Scientist: The target is the addiction module toxin RelE from the Microgenomates group: MDLILSEDAEKDFLCLPKSQQAKVRKKFLALRDDPMSGKKLSGELSGYYSFRAWPYRVIYQINQTGKRIEVSAISHRQGAYK

The starting nanobody, numbered sequentially along its chain, is: QVQLVESGGGVVQTGDSLMLSCTVSGHTSSIRNLGWFRQTPRKQREFVAAIWTNDDYTIYGNSVKGRFTVSRDNAKNMVYLRMNSLKPEDTAVYFCAVARRILVGGVSESDYDYWGQGTQVTVSS

The predicted pose of the binder on its target:
């Protein structure tokens, strides 16, 4: 399944230190092979998933019609659940 | 506006090595991925290799893994494809391509925004 970053998620990604970008990229590559591996979210974030790339958390959706993983945000753990 | 010019193609024998170059000019600061693709007479454009501009992470197609190496020279705005242990099956027109967005995998030609005109590589048996 293809993986794409939103404009906001791309800005988040590029603001990470390079070592963290490498870690998050490895997690993105693994997620393409197993889209359901993240934690399914509930409440106001129903329909979203998350995975950890400590100290960051990545929020994404699975677009079944478009056969895409859509990354919405990458945030620091302390600010992740707005 | 990004312009791409490939060079270094030619006719070689099975087992030979060849290095392709791609000169990238224009608004290069927004480029996130650079890739190499090839097209055979069978009309399929096949992914060969890609490199990320932010940390030079590389990805290879299964048919070339272990034989080909993608690299870049930031100072010269150049991307290279070193091809070792060439086979007749490697005969194709090779294209350099760039994307302005972050691609995970970068294996689909539809993800690339700008393309070169291609350079022919022919591997004789």
């Amino acid at each position: 399944m293809d993986l794409i970053l939103s404009e906001d998620a791309e800005k988040d990604f590029l603001c990470l230190p390079k070592s963290q970008q490498a870690k998050v990229r490895k997690k993105f590559l693994a997620l393409r092979d197993d889209p359901m591996s993240g934690k399914k979210l509930s409440g106001e974030l129903s329909g979203y998933y998350s995975f950890r790339a400590w100290p960051y958390r990545v929020i994404y959706q699975i677009n079944q019609t478009g056969k895409r993983i859509e990354v919405s945000a990458i945030s620091h753990r302390q600010g992740a659940y707005k | 506006q990004v312009q791409l010019v490939e060079s270094g193609g030619g006719v070689v024998q099975t087992g030979d090595s060849l290095m392709l170059s791609c000169t990238v000019s224009g608004h290069t600061s927004s480029i996130r991925n650079l890739g190499w693709f090839r097209q055979t007479p069978r009309k399929q454009r096949e992914f060969v290799a890609a490199i990320w501009t932010n940390d030079d992470y590389t990805i290879y197609g299964n048919s070339v893994k272990g034989r080909f190496t993608v690299s870049r020279d930031n100072a010269k705005n150049m991307v290279y494809l070193r091809m070792n242990s060439l086979k007749p099956e490697d005969t194709a027109v090779y294209f350099c391509a760039v994307a302005r967005r972050i691609l995970v995998g970068g294996v689909s030609e539809s993800d690339y925004d700008y393309w070169g005109q291609g350079t022919q590589v022919t591997v004789s048996s």

All structures and effects here come from computation, not from experiments.

What does N54E/D55L in the binder's CDR2 do?

Colleague: It is predicted to diminish binding. Neither the start nor this mutant has a reliable placement on the target, so contacts cannot explain the loss.

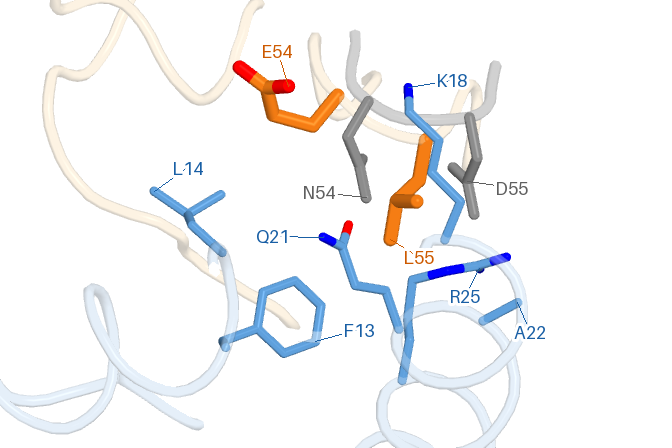
Binder N54E/D55L near target F13, L14, Q21 and R25, with old side chains gray, new ones orange and target residues blue. In every panel, a dashed line is a polar contact in that particular model; the discussion ignores those that don't recur across predictions.

Scientist: What about N54K/G105D, in CDR2 and CDR3?

Colleague: That mutant is a poorer predicted binder than the start. It introduces a charge in each loop, but the binding mode remains uncertain and neither substitution can be blamed alone.

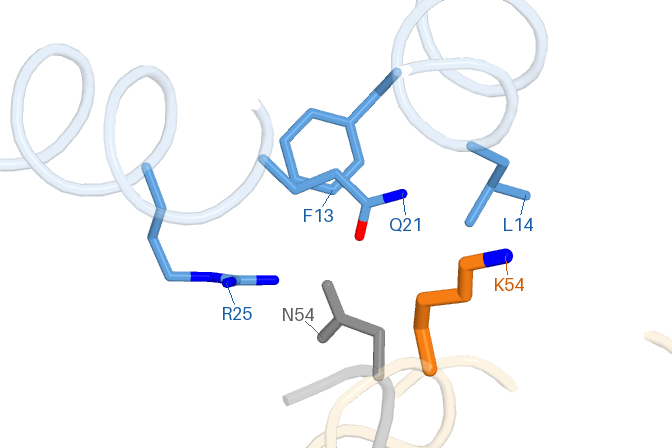
Binder N54K with target F13, L14, Q21 and R25.

Scientist: And D55E by itself?

Colleague: It is expected to hurt. Glutamate keeps the negative charge and adds a methylene, but there is no dependable model of the complex to show why that matters.

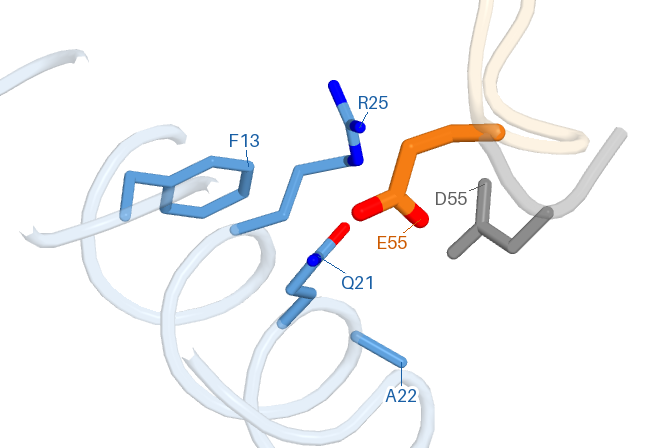
Binder D55E with target F13, Q21, A22 and R25.

Scientist: How does I102L in CDR3 fare?

Colleague: Predicted binding is about the same. The swap moves a branch within a hydrophobic side chain, and the placement is still unresolved. The start remains the running best.

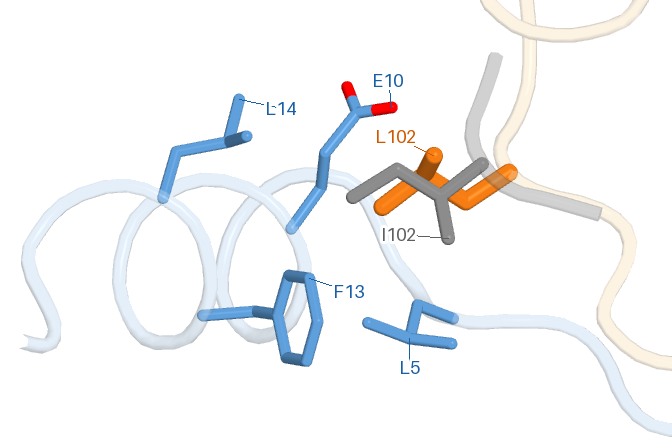
Binder I102L with target L5, E10, F13 and L14.

Scientist: What happens with N54W/V107E?

Colleague: The pair is predicted to boost binding and becomes the running best. A credible binding mode now appears. In CDR2, W54 rests against target L14 and hydrogen bonds to target Q21, a double role that suits tryptophan's broad ring and its NH group. In CDR3, E107 forms a salt bridge with target R32, although it also lies near the like charge of target D2. The substitutions arrive together, so either or both could supply the gain.

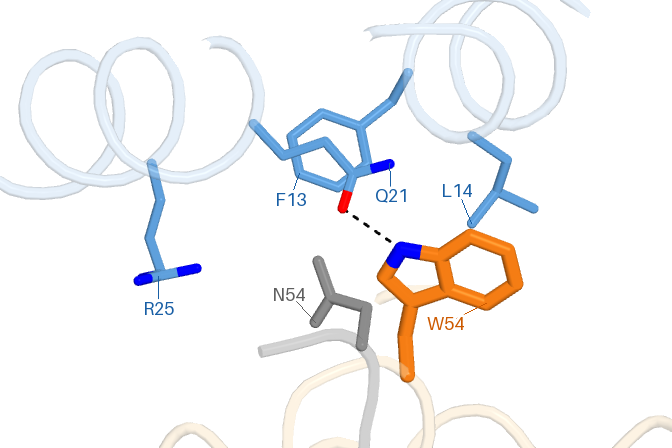
Binder N54W with target F13, L14, Q21 and R25.

Scientist: On that background, what does D55E/L103S do?

Colleague: It makes a poorer predicted binder. In the running best, D55 forms a salt bridge with target R25, while L103 in CDR3 grazes target L3 and I4. The mutant can no longer be placed with confidence. The longer acid may fit less well, or serine may give up useful hydrophobic surface, but the effects cannot be separated.

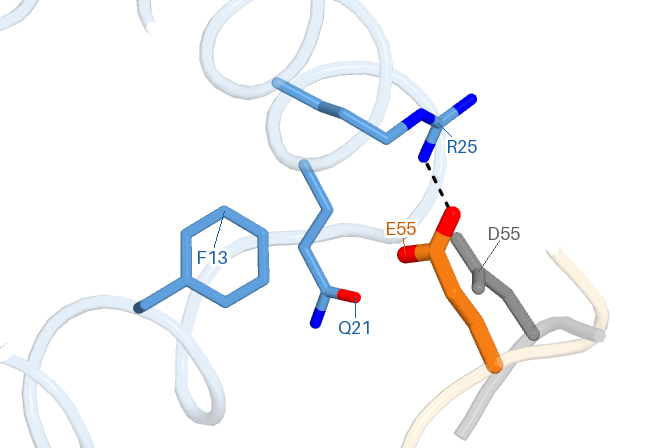
Binder D55E with target F13, Q21 and R25.

Scientist: And G106D in CDR3?

Colleague: That is expected to hurt. G106 has no consistent contact with the target at this stage, yet aspartate leaves the binding mode uncertain. Perhaps the loop needs glycine's flexibility or tolerates another acid poorly.

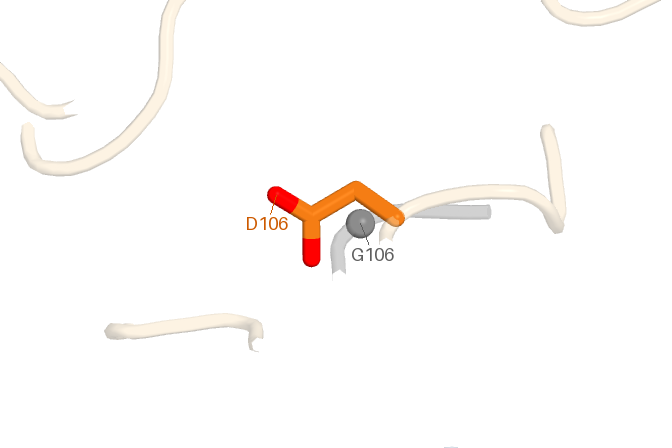
Binder G106D, with no target residue close enough to be drawn.

Scientist: What about R32Y in the binder's CDR1?

Colleague: It leaves predicted binding essentially unchanged, so arginine stays. Binder R32 lies against target E10 and forms a salt bridge with it, whereas tyrosine leans on target L14. The hydrophobic contact may roughly repay the lost charge pair.

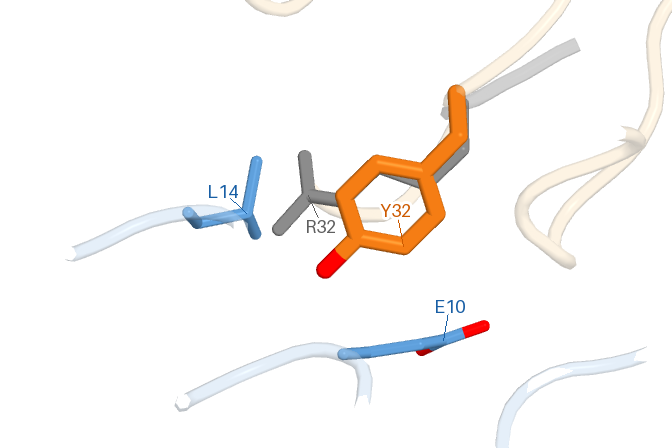
Binder R32Y with target E10 and L14.

Scientist: How does R101H/V104Y in CDR3 compare?

Colleague: It is predicted to diminish binding. Beforehand, R101 only brushes target I4 and E10, but V104 makes a backbone hydrogen bond with the backbone of target L3 and nestles among target L3, F28 and L29. The mutant has no trustworthy placement. Tyrosine may be too bulky for that hydrophobic patch, though the histidine could also contribute.

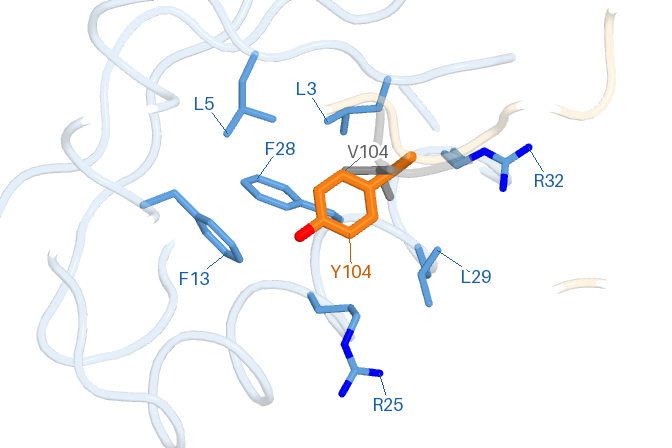
Binder V104Y with target L3, L5, F28, L29 and nearby residues.

Scientist: Does the charge reversal R100E matter?

Colleague: It is expected to be neutral and is not carried forward. R100 in CDR3 has only glancing contact with target E10, and glutamate finds no lasting partner, which suggests a peripheral position.

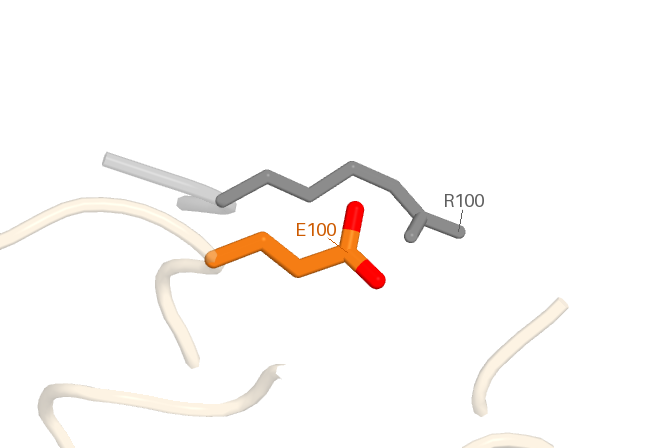
Binder R100E, with no target residue near enough to show.

Scientist: What does D111L do in the same loop?

Colleague: It gives a better predicted binder, the new running best. D111 sits close to target D2, another negative charge, while leucine packs against that residue. Elsewhere, binder L103 gains packing with target I4, and binder V104 with target R32. Relieving the repulsion plausibly lets CDR3 settle more closely.

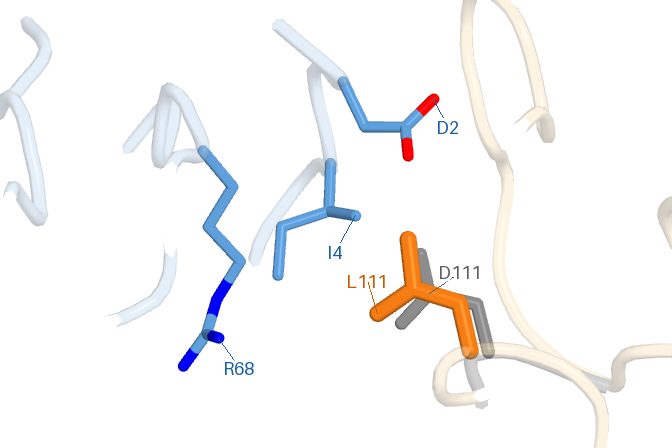
Binder D111L with target D2, I4 and R68.

Scientist: And E107K on top of that?

Colleague: This reversal is expected to hurt, so glutamate stays. K107 removes the like-charge pairing with target D2 and hydrogen bonds to it through the binder backbone, but the salt bridge with target R32 disappears. That bridge seems to be worth more than the repulsion costs, so both neighbours matter when judging a charge.

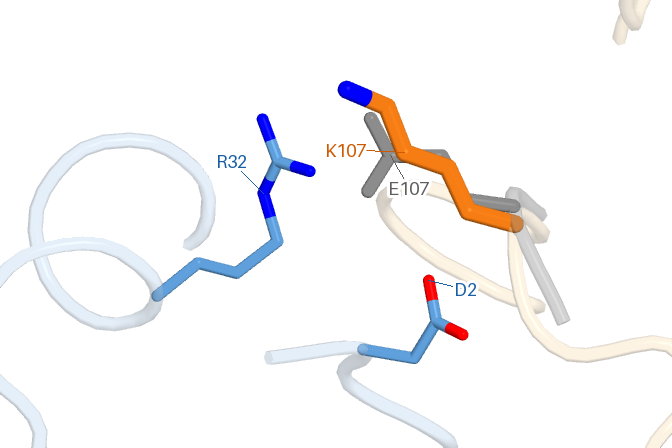
Binder E107K with target D2 and R32.

Scientist: What comes of Y57W in CDR2?

Colleague: It is predicted to boost binding greatly and joins the running best. Tyrosine and tryptophan both lie against target R25 and L29, and binder W52 now also packs against target F13. The larger ring may cover the leucine and the arginine's aliphatic stem more fully while helping to seat the rest of CDR2.

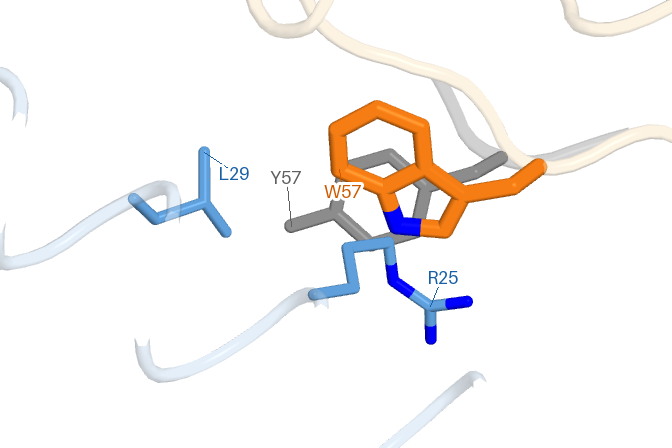
Binder Y57W with target R25 and L29.

Scientist: What about W54S?

Colleague: The mutant is a far poorer predicted binder. W54 covers target F13 and L14 and hydrogen bonds to Q21, whereas serine merely skims target L14, K18 and Q21. CDR3 changes too: R101 loses a salt bridge with target E7, I102 its backbone pairing with target L5, and L103 its packing with target I4. New contacts from binder R32, I102 and S108 to target E10, F13 and D2, respectively, apparently fail to compensate. Tryptophan stays, and probably anchors more than its own loop.

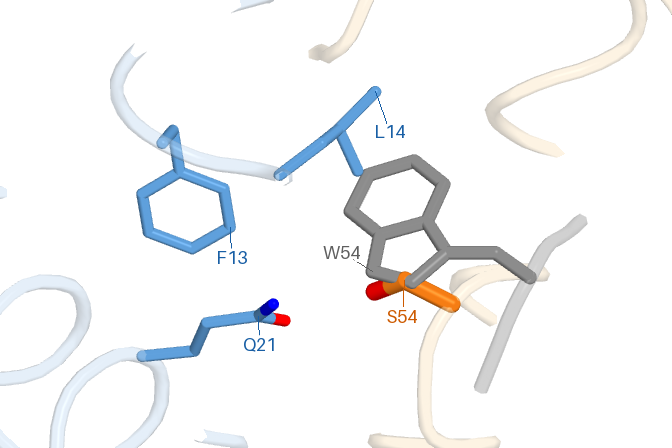
Binder W54S with target F13, L14 and Q21.

Scientist: How does Y112W in CDR3 fare?

Colleague: It is expected to help, and the running best takes it up. Neither ring makes a persistent contact with the target, so the contacts do not explain the gain.

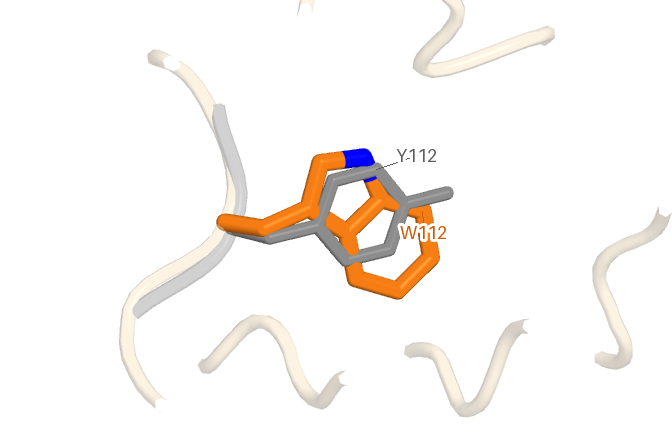
Binder Y112W, with no target residue within drawing range.

Scientist: And G105T?

Colleague: It is predicted to diminish binding sharply. G105 lightly touches target D2 and R32. Threonine hydrogen bonds to target D2 and the L3 backbone and packs against target R32, while binder L111 gains contact with target I4. However, binder V104 loses both its packing and its backbone hydrogen bond with target R32, and binder G106 loses its backbone hydrogen bond to target D2. Threonine seems to win its own contacts by disturbing a more valuable loop arrangement.

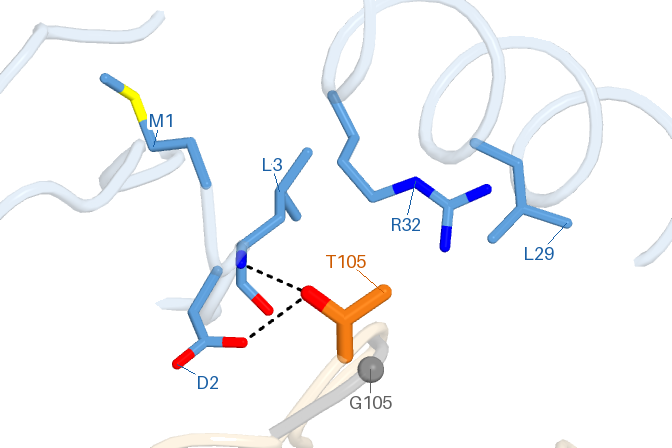
Binder G105T with target M1, D2, L3, L29 and R32.

Scientist: Which design is best overall?

Colleague: The one carrying N54W/Y57W/V107E/D111L/Y112W, a far better predicted binder than the start, with a confidently modelled interface: QVQLVESGGGVVQTGDSLMLSCTVSGHTSSIRNLGWFRQTPRKQREFVAAIWTWDDWTIYGNSVKGRFTVSRDNAKNMVYLRMNSLKPEDTAVYFCAVARRILVGGESESLWDYWGQGTQVTVSS

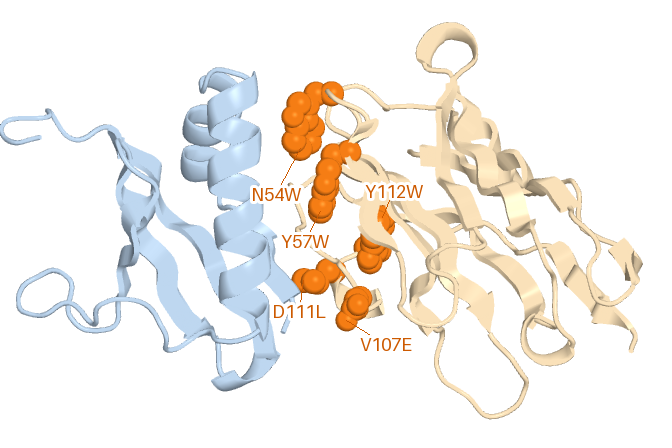
The final complex, with the target pale blue, the binder pale orange and side chains that differ from the start as orange spheres.

Scientist: So what does this target want from a binder?

Colleague: The predictions favor large aromatics in CDR2, where W52, W54 and W57 cover target F13, L14, R25 and L29. The evidence for tryptophan is strongest at 54 and 57.

In CDR3, they favor backbone pairing with a target strand, binder I102 with L5 and binder V104 with L3, supported by aliphatic side chains at 102 to 104. Binder R101 adds packing with target I4 and S6. An acid at binder 107 suits target R32, and leucine is preferred to aspartate at 111, beside target D2. Binder R32 pairs with target E10, though tyrosine does about as well. Tryptophan is favored at 112 for reasons that remain unclear.

They argue against shrinking binder 54 to serine, placing lysine at 107, or replacing the glycines at 105 and 106 with threonine and aspartate. More tentatively, they favor keeping binder D55 and avoiding a bulky ring at 104.